User: The target is methionine--tRNA ligase subunit beta from Candidatus Lokiarchaeota archaeon.

Target sequence: MIKMKKSQKELVSIDDFTKIDIRIGKIKEVEIVPNSNKLFKMVIDIKEKELQCVAGLRDYYTADKLKNKLVPLIINLEPAKIRGVKSEGMLLAAQDKNKVKILTPEEDVEVGAIVR

Starting minibinder: SAQARLAKYLIRRIQALDERLDTTPLSPGERRRTLAEVRRLIRRLRNEAGGDNPYVAHMLVLFEDVLKNHEAQ

A model of the two together, with the target as the first chain:
């Protein structure tokens, strides 16, 4: 068994992983969250519905750069409310050094595609 | 896990206080005390609830931005 670095997380069961619903969504609308410095609110189409999501992407992206992107998101988190704005999912992004970078499919996929 | 339960509790408390700051007319003293509590809860979330958890890290970005904005008003 290869020993991991000291800060590694515990292993997860496949049963725990199966509880997480991850879809590819299409970013339809991107707006600044009022009275915030770093936050966008986004309306994301996942085929059977649209979800609103809040993310701290303003330091890295303009709204135009995000609009129409296909992105993976977790759709079954408990909703959060931030500055009166409801967030219904979490866009998955990569932390690269001091920057946050969005992820996209290598090739286009249908909106609502399951990520597994 | 105990850490996940703590994170859930802290996140809900911070959200409730953020909503109060936005929707309730608070005296200057009440506002100061509420902001101090938000700051304290954010510190606990960062230090005690696993800042390397991706969901906690995501929420910290949101909450720290919100706190900074409230403090600038």
């Amino acid at each position: 068994m290869i020993k991991m670095k000291k800060s590694q997380k515990e292993l997860v069961s496949i049963d725990d992983f199966t509880k997480i619903d991850i879809r590819i969504g299409k970013i339809k609308e991107v707006e600044i969250v009022p009275n915030s410095n770093k936050l966008f609110k986004m309306v994301i189409d996942i085929k059977e519905k649209e979800l609103q999501c809040v993310a701290g992407l303003r330091d890295y992206y303009t709204a135009d750069k995000l609009k129409n992107k296909l992105v993976p998101l977790i759709i079954n988190l408990e909703p959060a409310k931030i500055r009166g704005v409801k967030s219904e999912g979490m866009l998955l992004a990569a932390q690269d050094k001091n920057k946050v970078k969005i992820l996209t499919p290598e090739e286009d996929v249908e909106v609502g595609a399951i990520v597994r | 896990s105990a850490q996940a339960r703590l994170a859930k509790y802290l996140i809900r408390r911070i959200q409730a206080l953020d909503e109060r700051l936005d929707t309730t007319p608070l005296s200057p003293g009440e506002r100061r005390r509420t902001l101090a509590e938000v700051r304290r809860l954010i510190r606990r979330l960062r230090n005690e609830a696993g800042g390397d958890n991706p969901y906690v890290a995501h929420m910290l970005v949101l909450f720290e931005d919100v706190l900074k904005n409230h403090e600038a008003q």

Model: All structures and outcomes here are model predictions rather than experimental measurements.

User: What does the first trial, Q15→E in the binder's first helix, do?

Model: It gives a better predicted binder and becomes the running best. Like glutamine, glutamate rests against target A80 and hydrogen-bonds to the backbone of target K81. The added negative charge may suit the nearby lysine, though no new contact accounts for the gain.

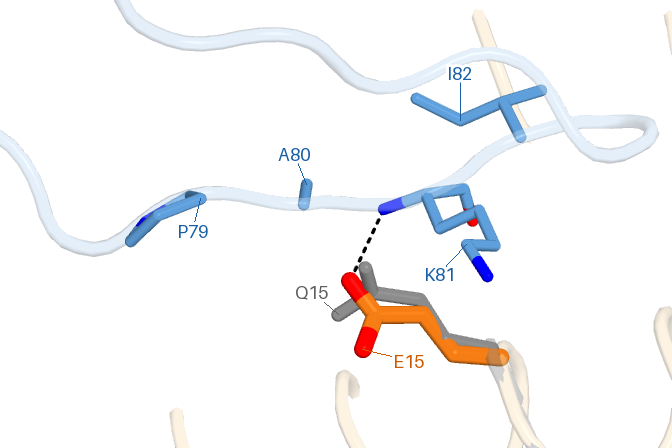
Q15→E beside target P79, A80, K81 and I82, with the old side chain gray, the new one orange and the target blue. These views use one predicted model apiece and draw its polar contacts as dashes; the discussion ignores those that don't recur across predictions.

User: What about H70→F, in the third helix?

Model: This mutation underperforms in silico and is dropped. Phenylalanine lies against target R83, which histidine only grazed, and binder D22 also gains contact there. However, hydrogen bonds disappear between binder E15 and target K81 and between binder N69 and target R83, which may outweigh the closer packing.

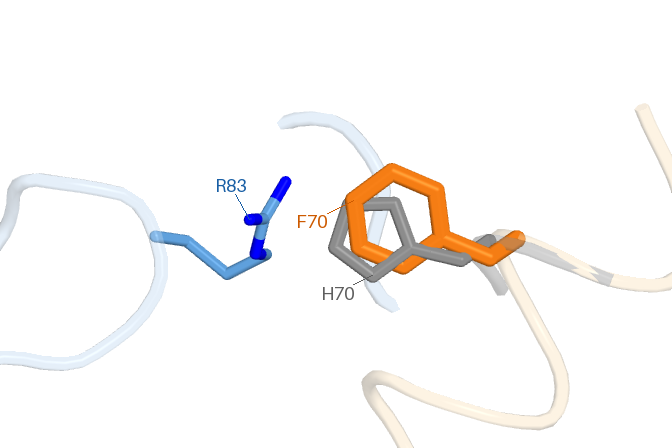
H70→F with target R83.

User: And K8→R, V38→M and H70→F together?

Model: The combination is expected to enhance affinity, so all three are carried forward. In the first helix, R8 keeps the salt bridge lysine made with target E78. Binder position 38, in the second helix, stays off the interface. F70 again meets target R83, this time without those hydrogen bonds being lost. Since H70→F alone did worse, one or both companions probably help.

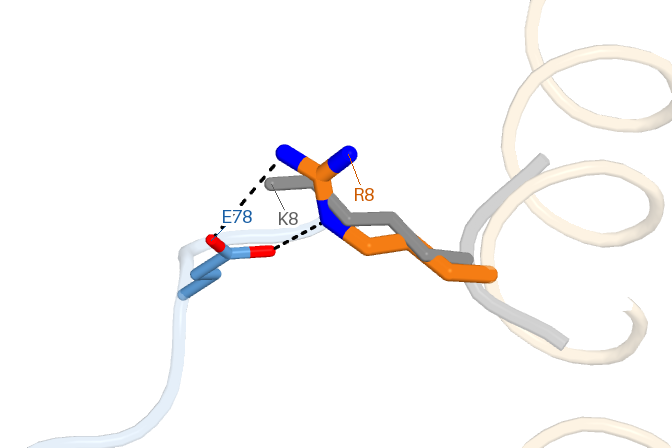
K8→R with target E78.

User: How does E15→A with D65→A and Q73→S fare?

Model: It is a much poorer predicted binder than the running best. A15 loses the contact with target A80 and the backbone bond to K81. In the third helix, D65 hydrogen-bonded to the backbone of target N37 and K38, whereas alanine cannot and only touches target L39. The terminal Q73 had little contact to lose. Removing polar anchors from both helices is the likely cost, though the mutations cannot be separated.

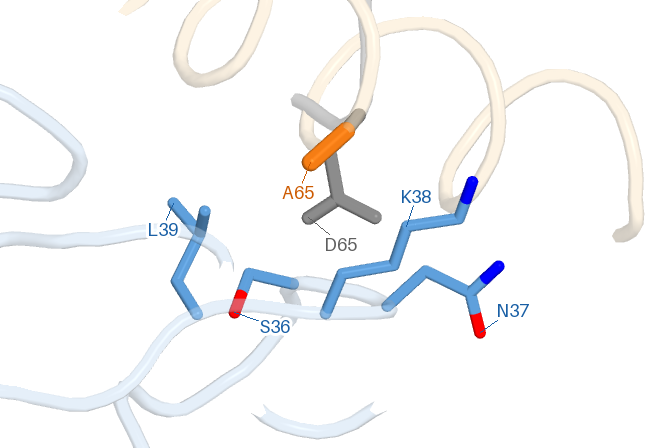
D65→A with target S36, N37, K38 and L39.

User: What happens with D18→S and D65→S?

Model: Predicted affinity falls sharply, and neither is kept. D18, in the first helix, held target R83 through a salt bridge, a backbone hydrogen bond and packing; the short, neutral serine hardly reaches it. S65 preserves the backbone bonds to target N37 and K38 but fits less closely against them. Both sites may need what a carboxylate offers beyond a hydroxyl.

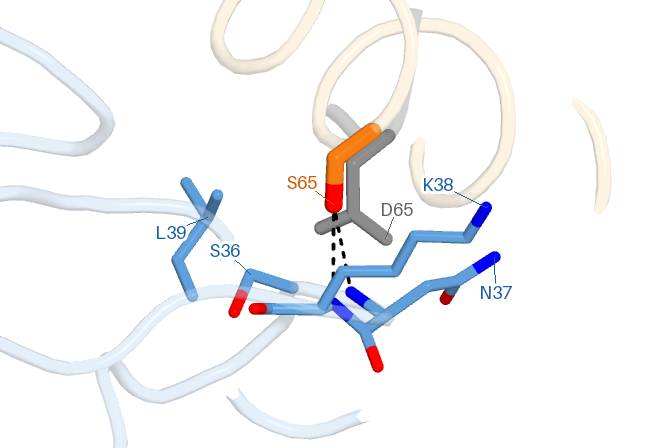
D65→S beside target residues S36 through L39.

User: What about D18→N, H58→N and F70→Q?

Model: They underperform by a wide margin and are discarded. N18 has roughly aspartate's shape without its charge, and loses both the salt bridge and the backbone bond to target R83. Q70 only brushes that arginine, while N58, in the third helix, gives up most of histidine's contact with target M90. The loss of charge and of both rings could each contribute.

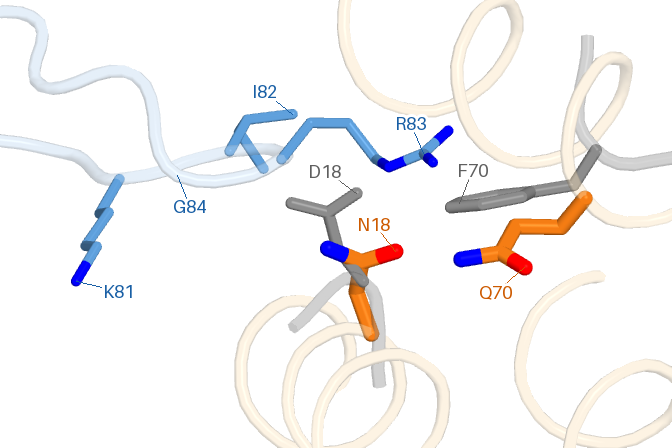
D18→N and F70→Q with target K81, I82, R83 and G84.

User: What if E15→Q restores the original residue?

Model: Predicted binding is essentially unchanged, and the running best keeps E15. Glutamine makes the same contacts with target A80 and K81, although binder D18 loses its salt bridge to target R83. The charge at position 15 therefore seems dispensable in this background, despite the earlier gain.

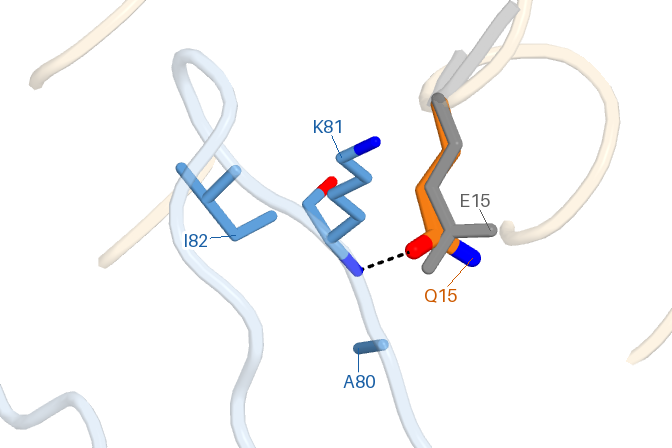
E15→Q with target A80, K81 and I82.

User: And T24→V, in the loop after the first helix?

Model: It performs about as well as the running best in silico and is not adopted. Neither side chain has a lasting contact with the target, which may explain why exchanging a hydroxyl for a methyl matters little. Binder N69 loses its backbone bond to target N35 without evident cost.

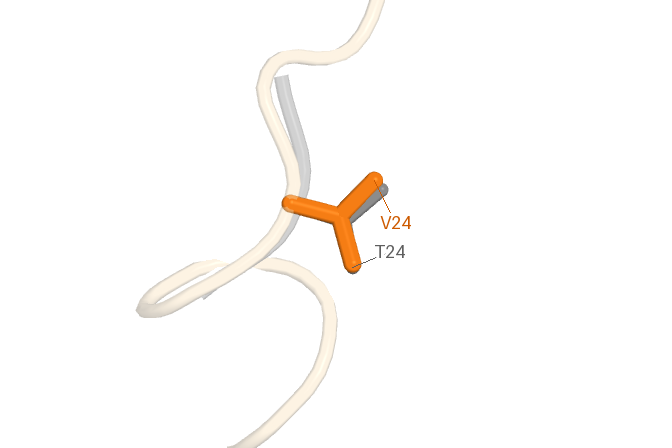
T24→V, with no target residue near enough to draw.

User: What do I11→M and E64→D do, in the first and third helices?

Model: The pair outperforms in silico and becomes the running best. Neither position engages the target consistently, before or after. Elsewhere, binder Y55 gains contact with target M90 while binder M59 draws away from target A80. The helices may settle a little differently, but the contacts do not clearly explain the improvement.

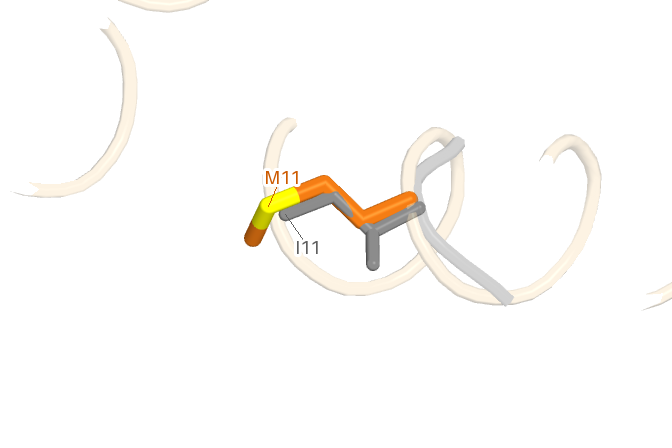
I11→M, with no target residue within drawing range.

User: How about E19→D and D22→F, both in the first helix?

Model: They are expected to reduce affinity greatly and are set aside. D19 gains a salt bridge to target K81, where glutamate had no stable contact. F22 lies against target R83 and G84 but cannot replace aspartate's salt bridge to R83. That suggests charge pairing at position 22 is worth more than added bulk, although neither mutation is tested alone.

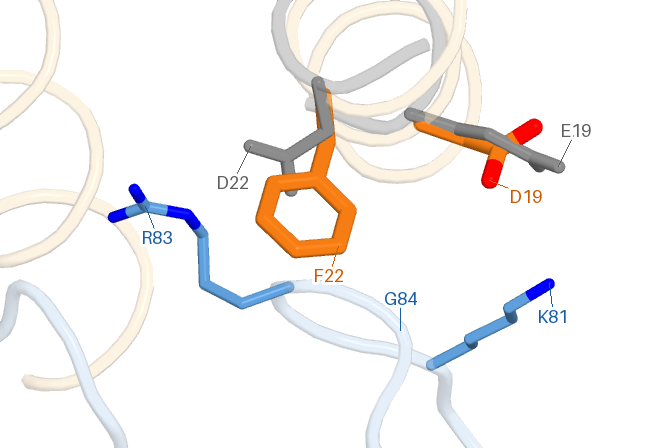
D22→F and E19→D with target K81, R83 and G84.

User: And E19→D with Y55→H and D65→L?

Model: This is a far poorer predicted binder, so the running best stands. Its placement on the target is too uncertain to describe new contacts. Previously, Y55 in the third helix covered target L77 and M90, and D65 fitted against target S36 through L39. Histidine offers less hydrophobic surface, and leucine's side chain cannot hydrogen-bond to backbone, so either could be responsible.

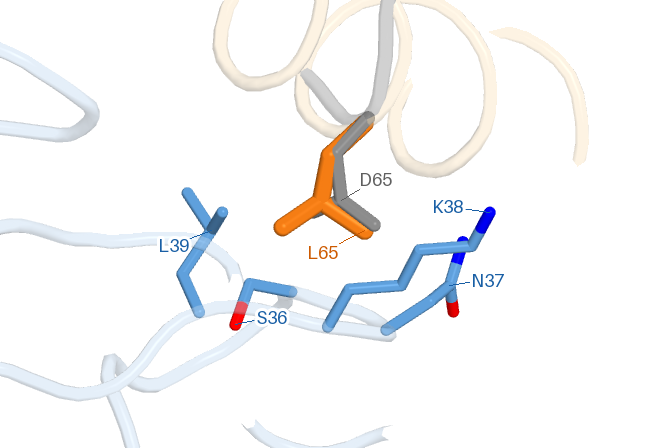
D65→L laid onto the earlier design's pose, with target S36, N37, K38 and L39.

User: What does R12→P do in the first helix?

Model: It is expected to reduce affinity and is not kept. Arginine formed a salt bridge with target E78, while proline makes no sustained contact. Proline also lacks the amide hydrogen a helix relies on, so distortion may add to the cost. Binder Y55 loses its contact with target M90 as well.

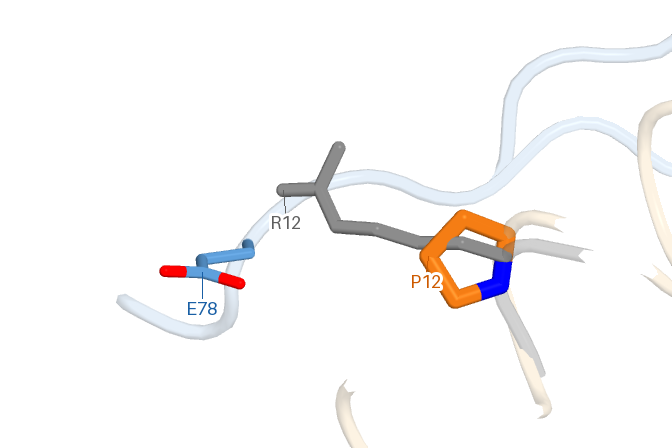
R12→P with target E78.

User: What about D65→S by itself?

Model: It underperforms the running best, so D65 stays. Serine retains the backbone bonds to target N37 and K38 and adds a bond to N37, but loses the close fit against target S36 through K38. Binder E15, D22 and N69 also lose contacts. Hydrogen bonding alone seems insufficient, so aspartate's size or charge probably matters. The larger drop with D18→S included hints that D18 matters too, though the backgrounds differ.

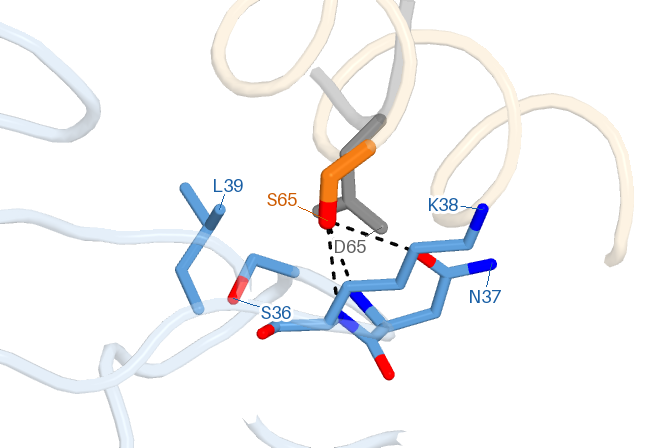
D65→S with the target's S36 to L39 stretch.

User: How do D65→I, N69→V and Q73→D fare?

Model: They do far worse in silico and are dropped. No reliable bound arrangement emerges, so only the old contacts can guide us. D65 bonded to the backbone of target N37 and K38, and N69, a helical turn away, bonded to target N35 and R83; Q73 was peripheral. Isoleucine and valine cannot supply those bonds, and their branched side chains suit helices less well, both plausible causes.

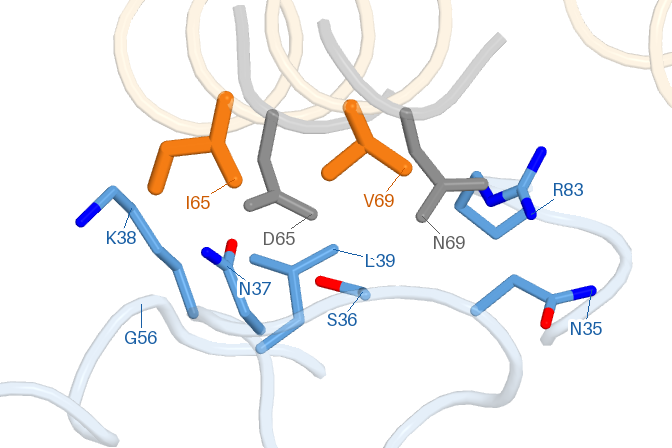
D65→I and N69→V with target N35 through L39, G56 and R83.

User: What about D22→E, M59→K and V66→T?

Model: The result is a much poorer predicted binder, and none is retained. E22 keeps the salt bridge to target R83. In the third helix, K59 puts a charge near target A80, and T66 brings a hydroxyl against target I82 and R83, where valine touched R83. Binder E15 also loses its hold on target A80 and K81. Added polarity beside nonpolar target residues may be the problem, but the longer E22 cannot be ruled out.

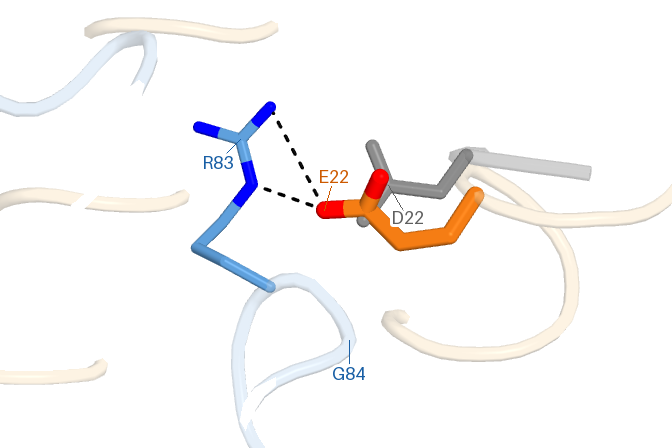
D22→E with target R83 and G84.

User: And F70→I with Q73→E?

Model: Predicted affinity declines, leaving the running best as it is. I70 still touches target R83, but E73 loses glutamine's faint contacts with target N35 and R83, and binder N69 no longer bonds to R83. A flat ring may suit arginine better than a branched chain does, though this pair does not isolate that effect.

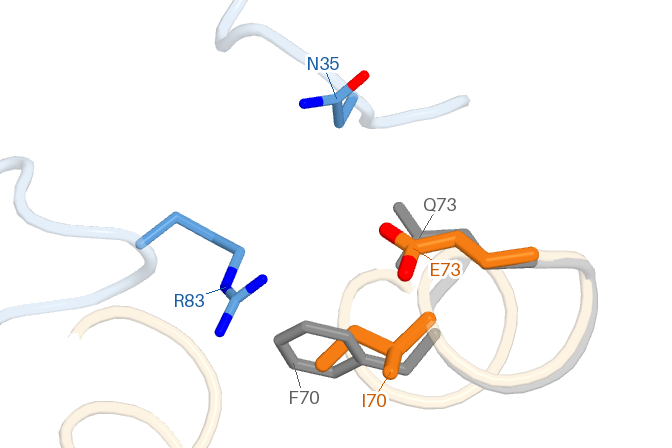
F70→I and Q73→E with target N35 and R83.

User: Which design is best overall?

Model: The one carrying K8→R, I11→M, Q15→E, V38→M, E64→D and H70→F. It is a far better predicted binder than the starting design, with a confidently modelled interface.

Final sequence: SAQARLARYLMRRIEALDERLDTTPLSPGERRRTLAEMRRLIRRLRNEAGGDNPYVAHMLVLFDDVLKNFEAQ

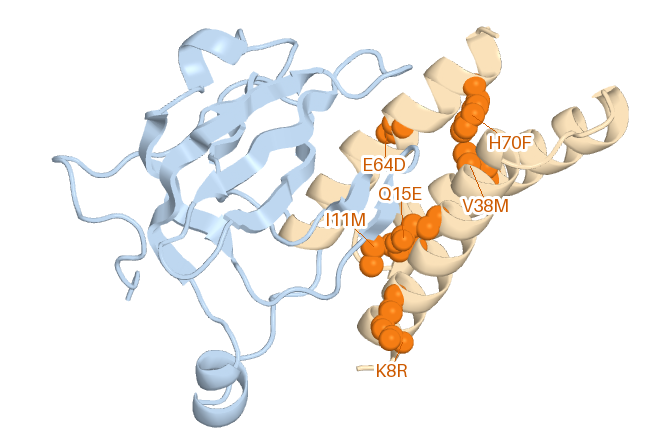
The whole final complex, with the target pale blue, the binder pale orange and side chains that differ from the start as orange spheres.

User: What does this target want from a binder?

Model: Along the binder's first helix, the predictions favor complementary charges: R8 and R12 facing target E78, and aspartates at 18 and 22 facing target R83. Binder position 15 takes glutamate or glutamine, both able to reach the backbone of target K81.

Along the third helix, they favor D65 against the target's S36 to L39 stretch, with N69 bonding to target N35 and R83. Beside these, binder Y55 and H58 cover target M90, L62 sits among target L39, V54, A55 and I82, and F63 touches target I82, although L62 and F63 are never varied. Binder V66 and F70 lie against target R83, with phenylalanine part of an improvement only alongside other mutations.

The predictions disfavor proline at binder position 12 and serine at 65. On the evidence of combined mutations, they also argue against nonpolar residues at 65 or 69, losing the negative charge at 18 or 22, and adding polarity at 59 or 66.